Interviewer: Which surface does this nanobody cover? The target is an enoyl-CoA hydratase-related protein from Actinomycetes, possibly just one domain of it.

Target: MPTLTKDSTVWTLDLGSDENRFHPEWLEQTDALLDEIADSTEPAVLVTAGSGKFFSNGLDLEWLGANGDRLGWYVDRIHALFAKVLTLPVPTVAAVNGHAFGGGAMLAMAHDFRVMREDRGFFCFPRSTSTSRSPPGCPP

Starting nanobody: QVQLQESGGGLVQAGGSLRLSCAASGSITNMDIVGWYRQAPGKQREFVAISHIDDTYYAGSVKGRFTISRDNAKNTVYLQMNSLEPEDTAVYYCNVYANRTNYWGQGTQVTVSA

Predicted structure:
Amino acid sequence: MPTLTKDSTVWTLDLGSDENRFHPEWLEQTDALLDEIADSTEPAVLVTAGSGKFFSNGLDLEWLGANGDRLGWYVDRIHALFAKVLTLPVPTVAAVNGHAFGGGAMLAMAHDFRVMREDRGFFCFPRSTSTSRSPPGCPP
Amino acid sequence: QVQLQESGGGLVQAGGSLRLSCAASGSITNMDIVGWYRQAPGKQREFVAISHIDDTYYAGSVKGRFTISRDNAKNTVYLQMNSLEPEDTAVYYCNVYANRTNYWGQGTQVTVSA
């Protein structure tokens, strides 16, 4: 589950320590945490990271398989998350600590800036026809 | 109008294999989330397999025996079903989410005899 900590002007959103998939409860908590910094009147910068080996693997396929009738609602919630990050009134940095797949990579792209570890993690987009070469471990 | 067409169902002996195909019409572009569900007589439709990009998730009852795959160039979704059991007998439905629309196939019958 995501958590938000503040150290002076730097706010850190920790996405969690697992695959950090977009379960509806995870989405609700993340939305509420983003509102805390959006409502701040103080100078702030948001840094987003995972605390384990993943940034985010995106869609929660286990939940979605059990809830296929809610797929439209689910996708709309995820798009609302990306829009919220994109329109935050503070500078945002995705500190890509590890793997970022599909929707997780798109979450990182919604930030103003991205930094990543060269020796760890993969950054895979949803399209297989991207003009850039996919990192190792990203399917063809 | 038919947007998803399943094929490859039929009658098979226990322990056998089948490969289901689901052809999406050309009006369905950029398949985003794809899946398979099934419904046995007198039961509710249940989840079988789902895929997004190359990420997959399977129902516990089919994990290790069934494989979902796709060919985006052919707009086709597949379900390889191995080590079939009589309990796998059901109508199998293809599911595709593309461009904010959730599509369901009409179903194909799979019957596994003892």

Designer: It covers a helical patch and nearby loops, with target Leu59, Leu61, Leu64, Leu71 and Val75 forming a hydrophobic surface edged by Arg21, Glu62 and Asp76. Numbering runs sequentially along each chain, without an antibody scheme. Every structure and binding effect here is computed rather than measured.

Interviewer: What does Ile33Leu+Tyr97Phe, in CDR1 and CDR3, do?

Designer: Predicted affinity falls, so the starting design remains the current lead. Binder residue 33 still contacts target Leu59, Leu64 and Leu71, and residue 97 still meets Leu71 and Val75. The altered branching or missing hydroxyl may matter, but the contacts don't say which.

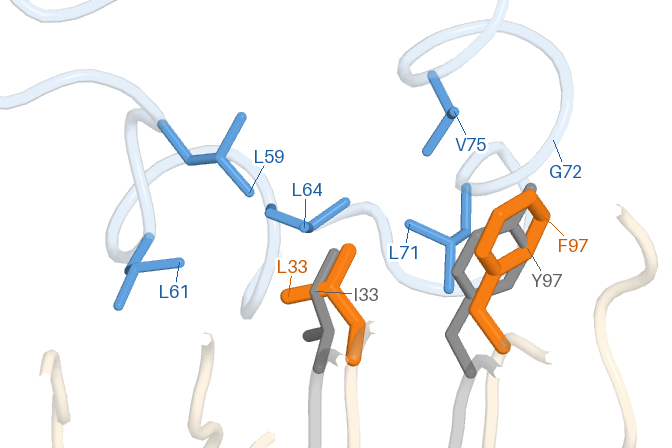
Ile33Leu+Tyr97Phe near target Leu59, Leu64, Leu71 and Val75, with old side chains gray, new ones orange and target residues blue. Each close-up shows one of several predicted models, with close polar atoms joined by dashes; the text follows the consensus of the predictions, so the two can differ.

Interviewer: And Asn102Gln, in CDR3?

Designer: Predicted affinity rises, making this variant the current lead. Glutamine keeps asparagine's hydrogen bond to the backbone of target Gly68 and also rests against Leu71. Its extra methylene probably supplies the reach to do both.

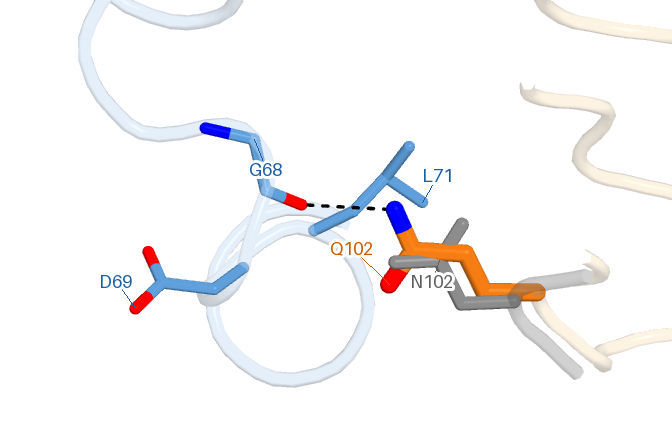
Asn102Gln beside target Gly68, Asp69 and Leu71.

Interviewer: How does Thr56Met fare in CDR2?

Designer: Predicted affinity holds steady, and the mutation isn't kept. Threonine and methionine both merely graze target Leu61, so the longer side chain seems to find nothing more to grip.

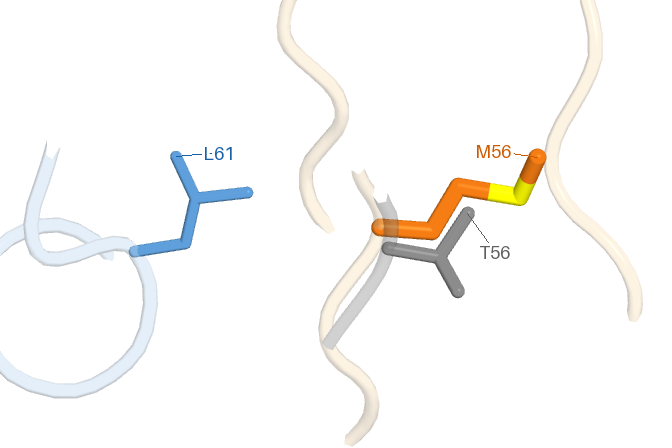
Thr56Met beside target Leu61.

Interviewer: What about Ile50Phe+Tyr97Phe, in CDR2 and CDR3?

Designer: Predicted affinity falls sharply. The nanobody shifts on the target: binder residue 50 trades target Leu61 and Leu64 for Leu59 and Leu71, while residue 97 leaves Leu71 and Val75 for Gly72. A ring may be too bulky at 50, though the mutations aren't separated.

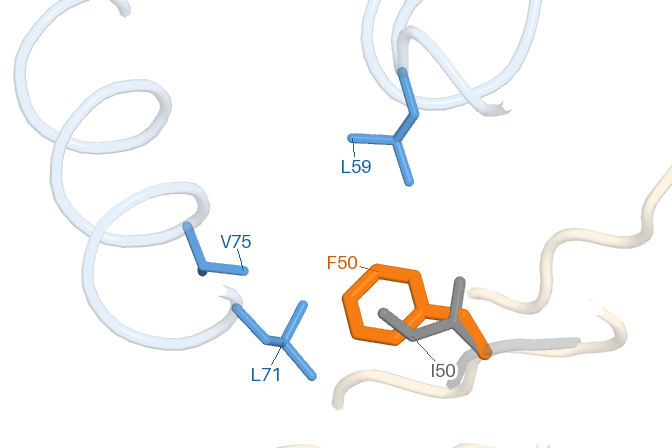
Ile50Phe near target Leu59, Leu71 and Val75, with the old binder laid onto the new pose.

Interviewer: Does Asn30Lys+Thr56Ser, in CDR1 and CDR2, change anything?

Designer: Predicted affinity stays about level, and so the current lead stays. Binder residue 30 has no stable target contact in either form, and serine, like threonine, only brushes target Leu61. Both positions look peripheral.

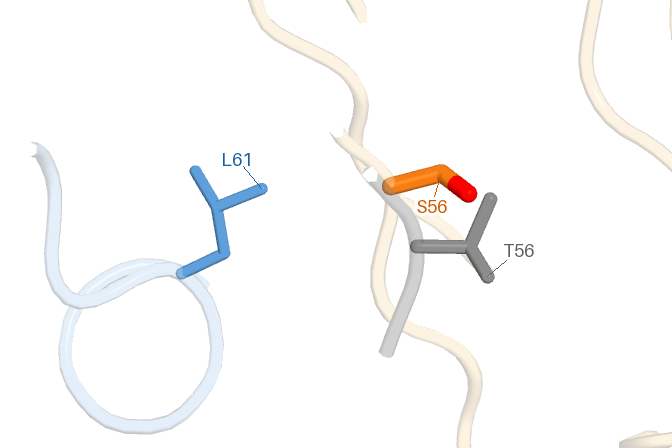
Thr56Ser beside target Leu61.

Interviewer: What comes of Ile53Asp+Asp55Glu in CDR2, plus Arg100Gly in CDR3?

Designer: Predicted affinity hardly moves, so none is kept. Binder Asp53 retains isoleucine's contact with target Pro126 and adds a hydrogen bond to the Arg127 backbone. Glu55 preserves the salt bridge to target Arg21. Binder Arg100, paired with target Asp76 at the start, has no steady partner in the current lead, so its removal probably costs little.

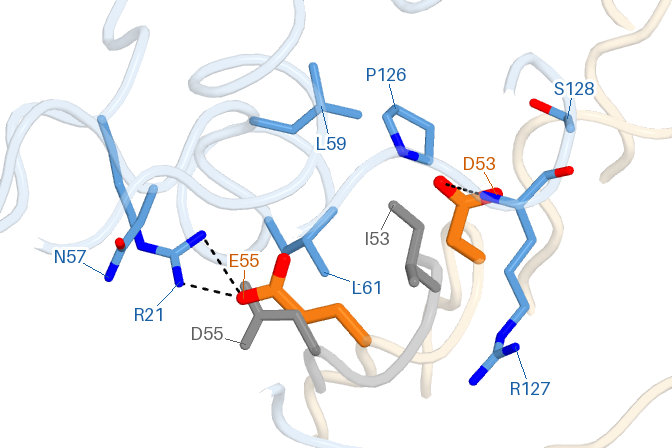
Asp55Glu and Ile53Asp near target Arg21, Leu61, Pro126 and Arg127.

Interviewer: And Asp55Thr+Tyr97Ser?

Designer: There is a large fall in predicted affinity. Binder residue 55 gives up target Arg21 and Leu61 for Phe101. Serine scarcely reaches target Leu71, whereas tyrosine covers both it and Val75. Exposing that hydrophobic patch is a plausible cost, but either mutation could contribute.

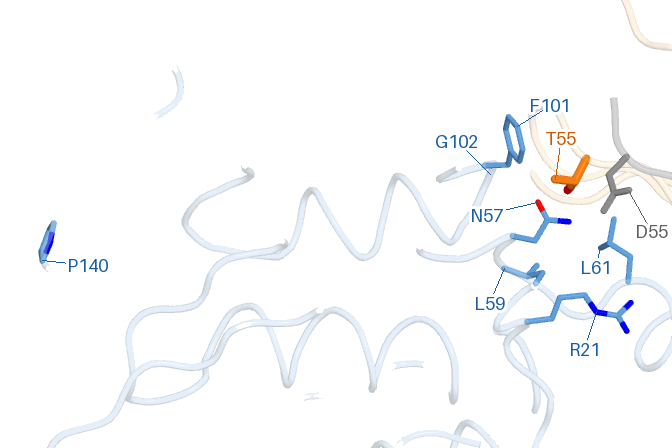
Asp55Thr near target Arg21, Leu61 and Phe101.

Interviewer: Where does Ile53Leu+Tyr57His in CDR2, plus Asn95Thr in CDR3, leave things?

Designer: Predicted affinity rises, and all three enter the current lead. Binder Leu53 still meets target Pro126, His57 lies against Leu61 and Glu62 without tyrosine's hydrogen bond, and residue 95 still only skims Leu71. Binder Tyr37, Ile50 and Tyr97 gain contacts with target Gly68, Gly65 and Gly72, respectively. That suggests closer seating, with no single mutation earning the credit.

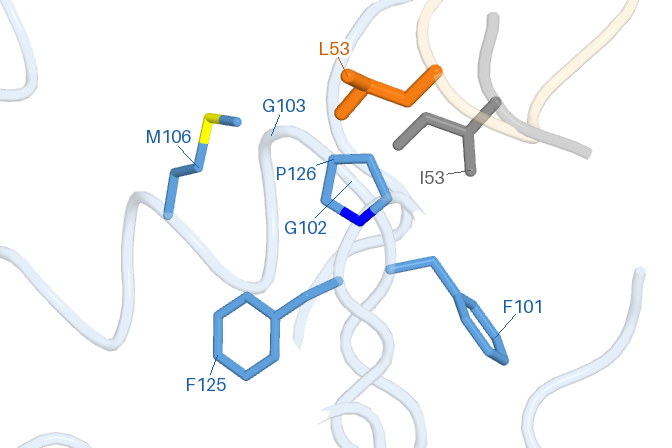
Ile53Leu near target Phe101, Met106 and Pro126.

Interviewer: What happens with Asp55Gln+Tyr97Gly+Arg100Gly?

Designer: This variant's predicted affinity falls. Binder Gln55 swaps the target Arg21 salt bridge for hydrogen bonds to target Asn57. Glycine at 97 loses the ring's packing against target Leu71, Gly72 and Val75, while residue 100 is marginal before and after.

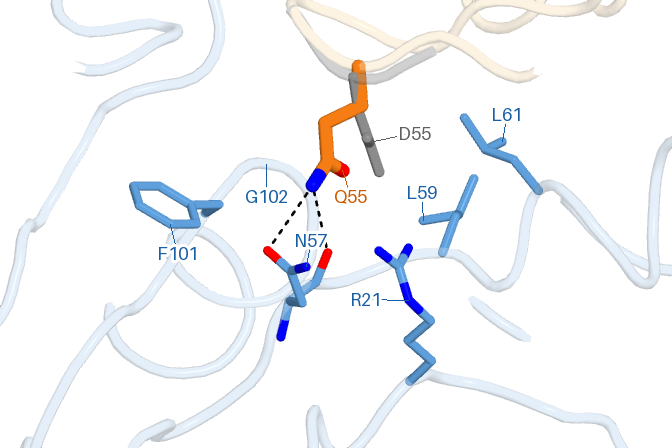
Asp55Gln near target Arg21, Asn57 and Leu61.

Interviewer: And Asp55Gln alone?

Designer: Predicted affinity is essentially unchanged, and the current lead keeps aspartate. Glutamine leaves target Arg21 and Leu61 and bonds to the backbone of target Asn57. The salt bridge appears replaceable.

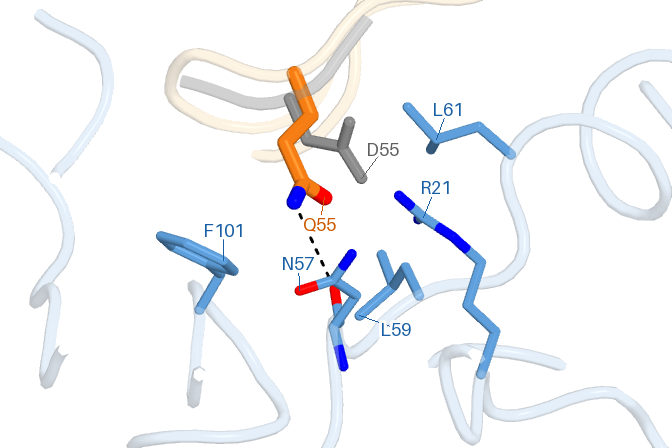
Asp55Gln alone, near target Arg21, Asn57 and Leu61.

Interviewer: What about Arg100Gly by itself?

Designer: It makes no real difference to predicted affinity and isn't kept. Arginine only grazes target Asp76, and glycine has no lasting contact. With this and Asp55Gln each neutral alone, Tyr97Gly is the likeliest cause of their combined variant's fall.

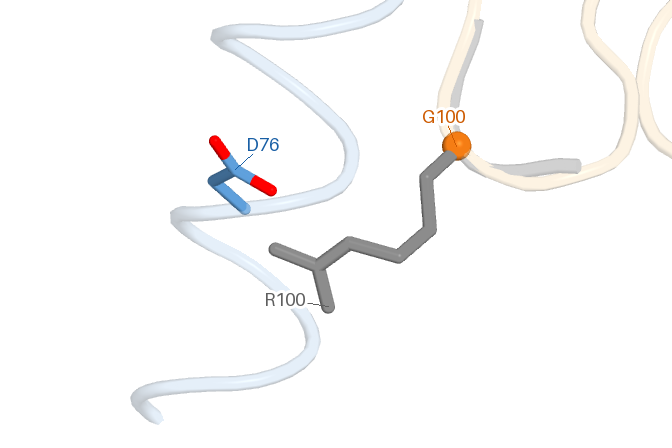
Arg100Gly beside target Asp76.

Interviewer: How does His57Ser+Gln102Asp do?

Designer: Predicted affinity falls. Binder Ser57 keeps target Leu61 but loses Glu62. Asp102 loses glutamine's hydrogen bonds, which in the current lead reach the backbones of target Gly68 and Leu71. Aspartate is shorter, cannot donate such bonds when charged, and may be repelled by target Asp69. Either mutation could be responsible.

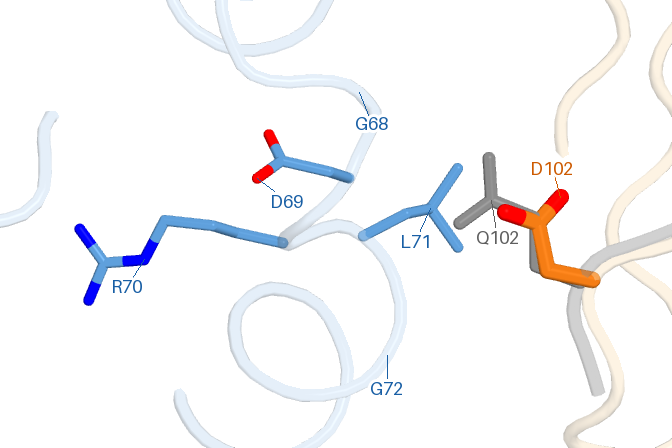
Gln102Asp near target Gly68, Asp69 and Leu71.

Interviewer: And Asp55Gln+Ala98Ser+Asn99Arg?

Designer: Predicted affinity is much the same, leaving the current lead in place. Here binder Gln55 hydrogen-bonds to target Arg21 and touches Phe101, perhaps offsetting the lost salt bridge. CDR3 residues 98 and 99 make no consistent target contact before or after.

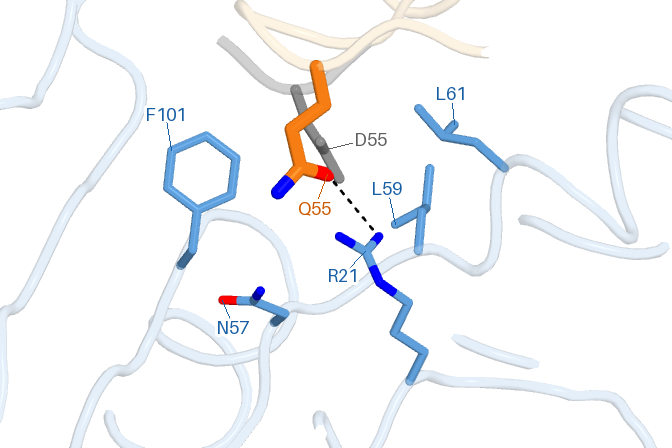
Asp55Gln near target Arg21, Leu61 and Phe101.

Interviewer: What does His52Ala+Thr56Met do in CDR2?

Designer: Predicted affinity rises, giving a new current lead. Histidine sits against target Leu59, which alanine only brushes, and residue 56 still just grazes Leu61. Binder Leu53 now reaches target Leu59 and Met106, while Ile33 exchanges Leu59 for Val75. Since Thr56Met alone is neutral in an earlier lead, I infer that removing the histidine lets its neighbours settle better.

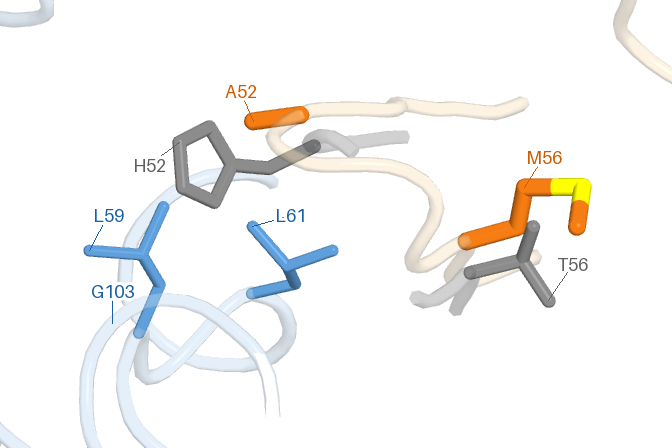
His52Ala+Thr56Met near target Leu59, Leu61 and Gly103.

Interviewer: And His57Arg?

Designer: Predicted affinity falls steeply, so histidine stays. Arginine keeps target Leu61 but loses Glu62, despite their opposite charges. Binder Ile50 also loses target Gly65, and a salt bridge from binder Arg100 to target Asp76 doesn't compensate. A ring seems to suit position 57: tyrosine and histidine span both Leu61 and Glu62, while serine and arginine don't.

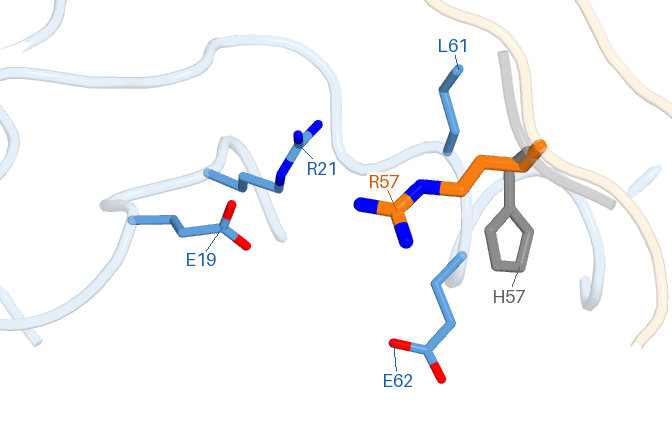
His57Arg near target Arg21, Leu61 and Glu62.

Interviewer: Which design comes out best overall?

Designer: The one carrying His52Ala+Ile53Leu+Thr56Met+Tyr57His+Asn95Thr+Asn102Gln. Its predicted affinity is far above the start's, and its interface is modelled with confidence.

Final nanobody: QVQLQESGGGLVQAGGSLRLSCAASGSITNMDIVGWYRQAPGKQREFVAISALDDMHYAGSVKGRFTISRDNAKNTVYLQMNSLEPEDTAVYYCTVYANRTQYWGQGTQVTVSA

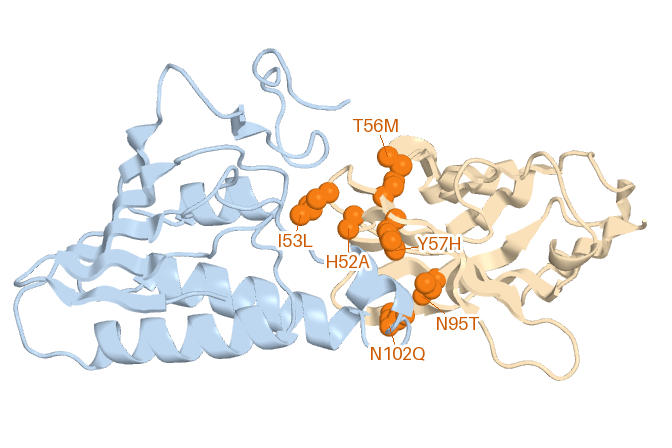
The final complex, with the target pale blue, the binder pale orange and side chains that differ from the start as orange spheres.

Interviewer: So what does this target want from a binder?

Designer: The predictions favor close hydrophobic cover of its leucine-rich face. Binder Ile33 and Ile50 supply aliphatic packing across target Leu61, Leu64, Leu71 and Val75, and Leu53 reaches Leu59 and Met106, apparently helped by a small residue at 52. They favor tyrosine at 97 over target Leu71 and Val75, a ring such as histidine at 57, and glutamine at 102, long enough to pack while bonding to backbone.

In the framework, binder Tyr37 and Phe47 lie against target Gly65 and Arg45 pairs with Asp69, though no variant tests them. Position 55 accepts aspartate, glutamate or glutamine, and 30, 56 and 98 to 100 look tolerant. Avoid arginine at 57 and, on evidence from combined mutations, replacing Tyr97, putting a bulky ring at 50 or placing aspartate at 102.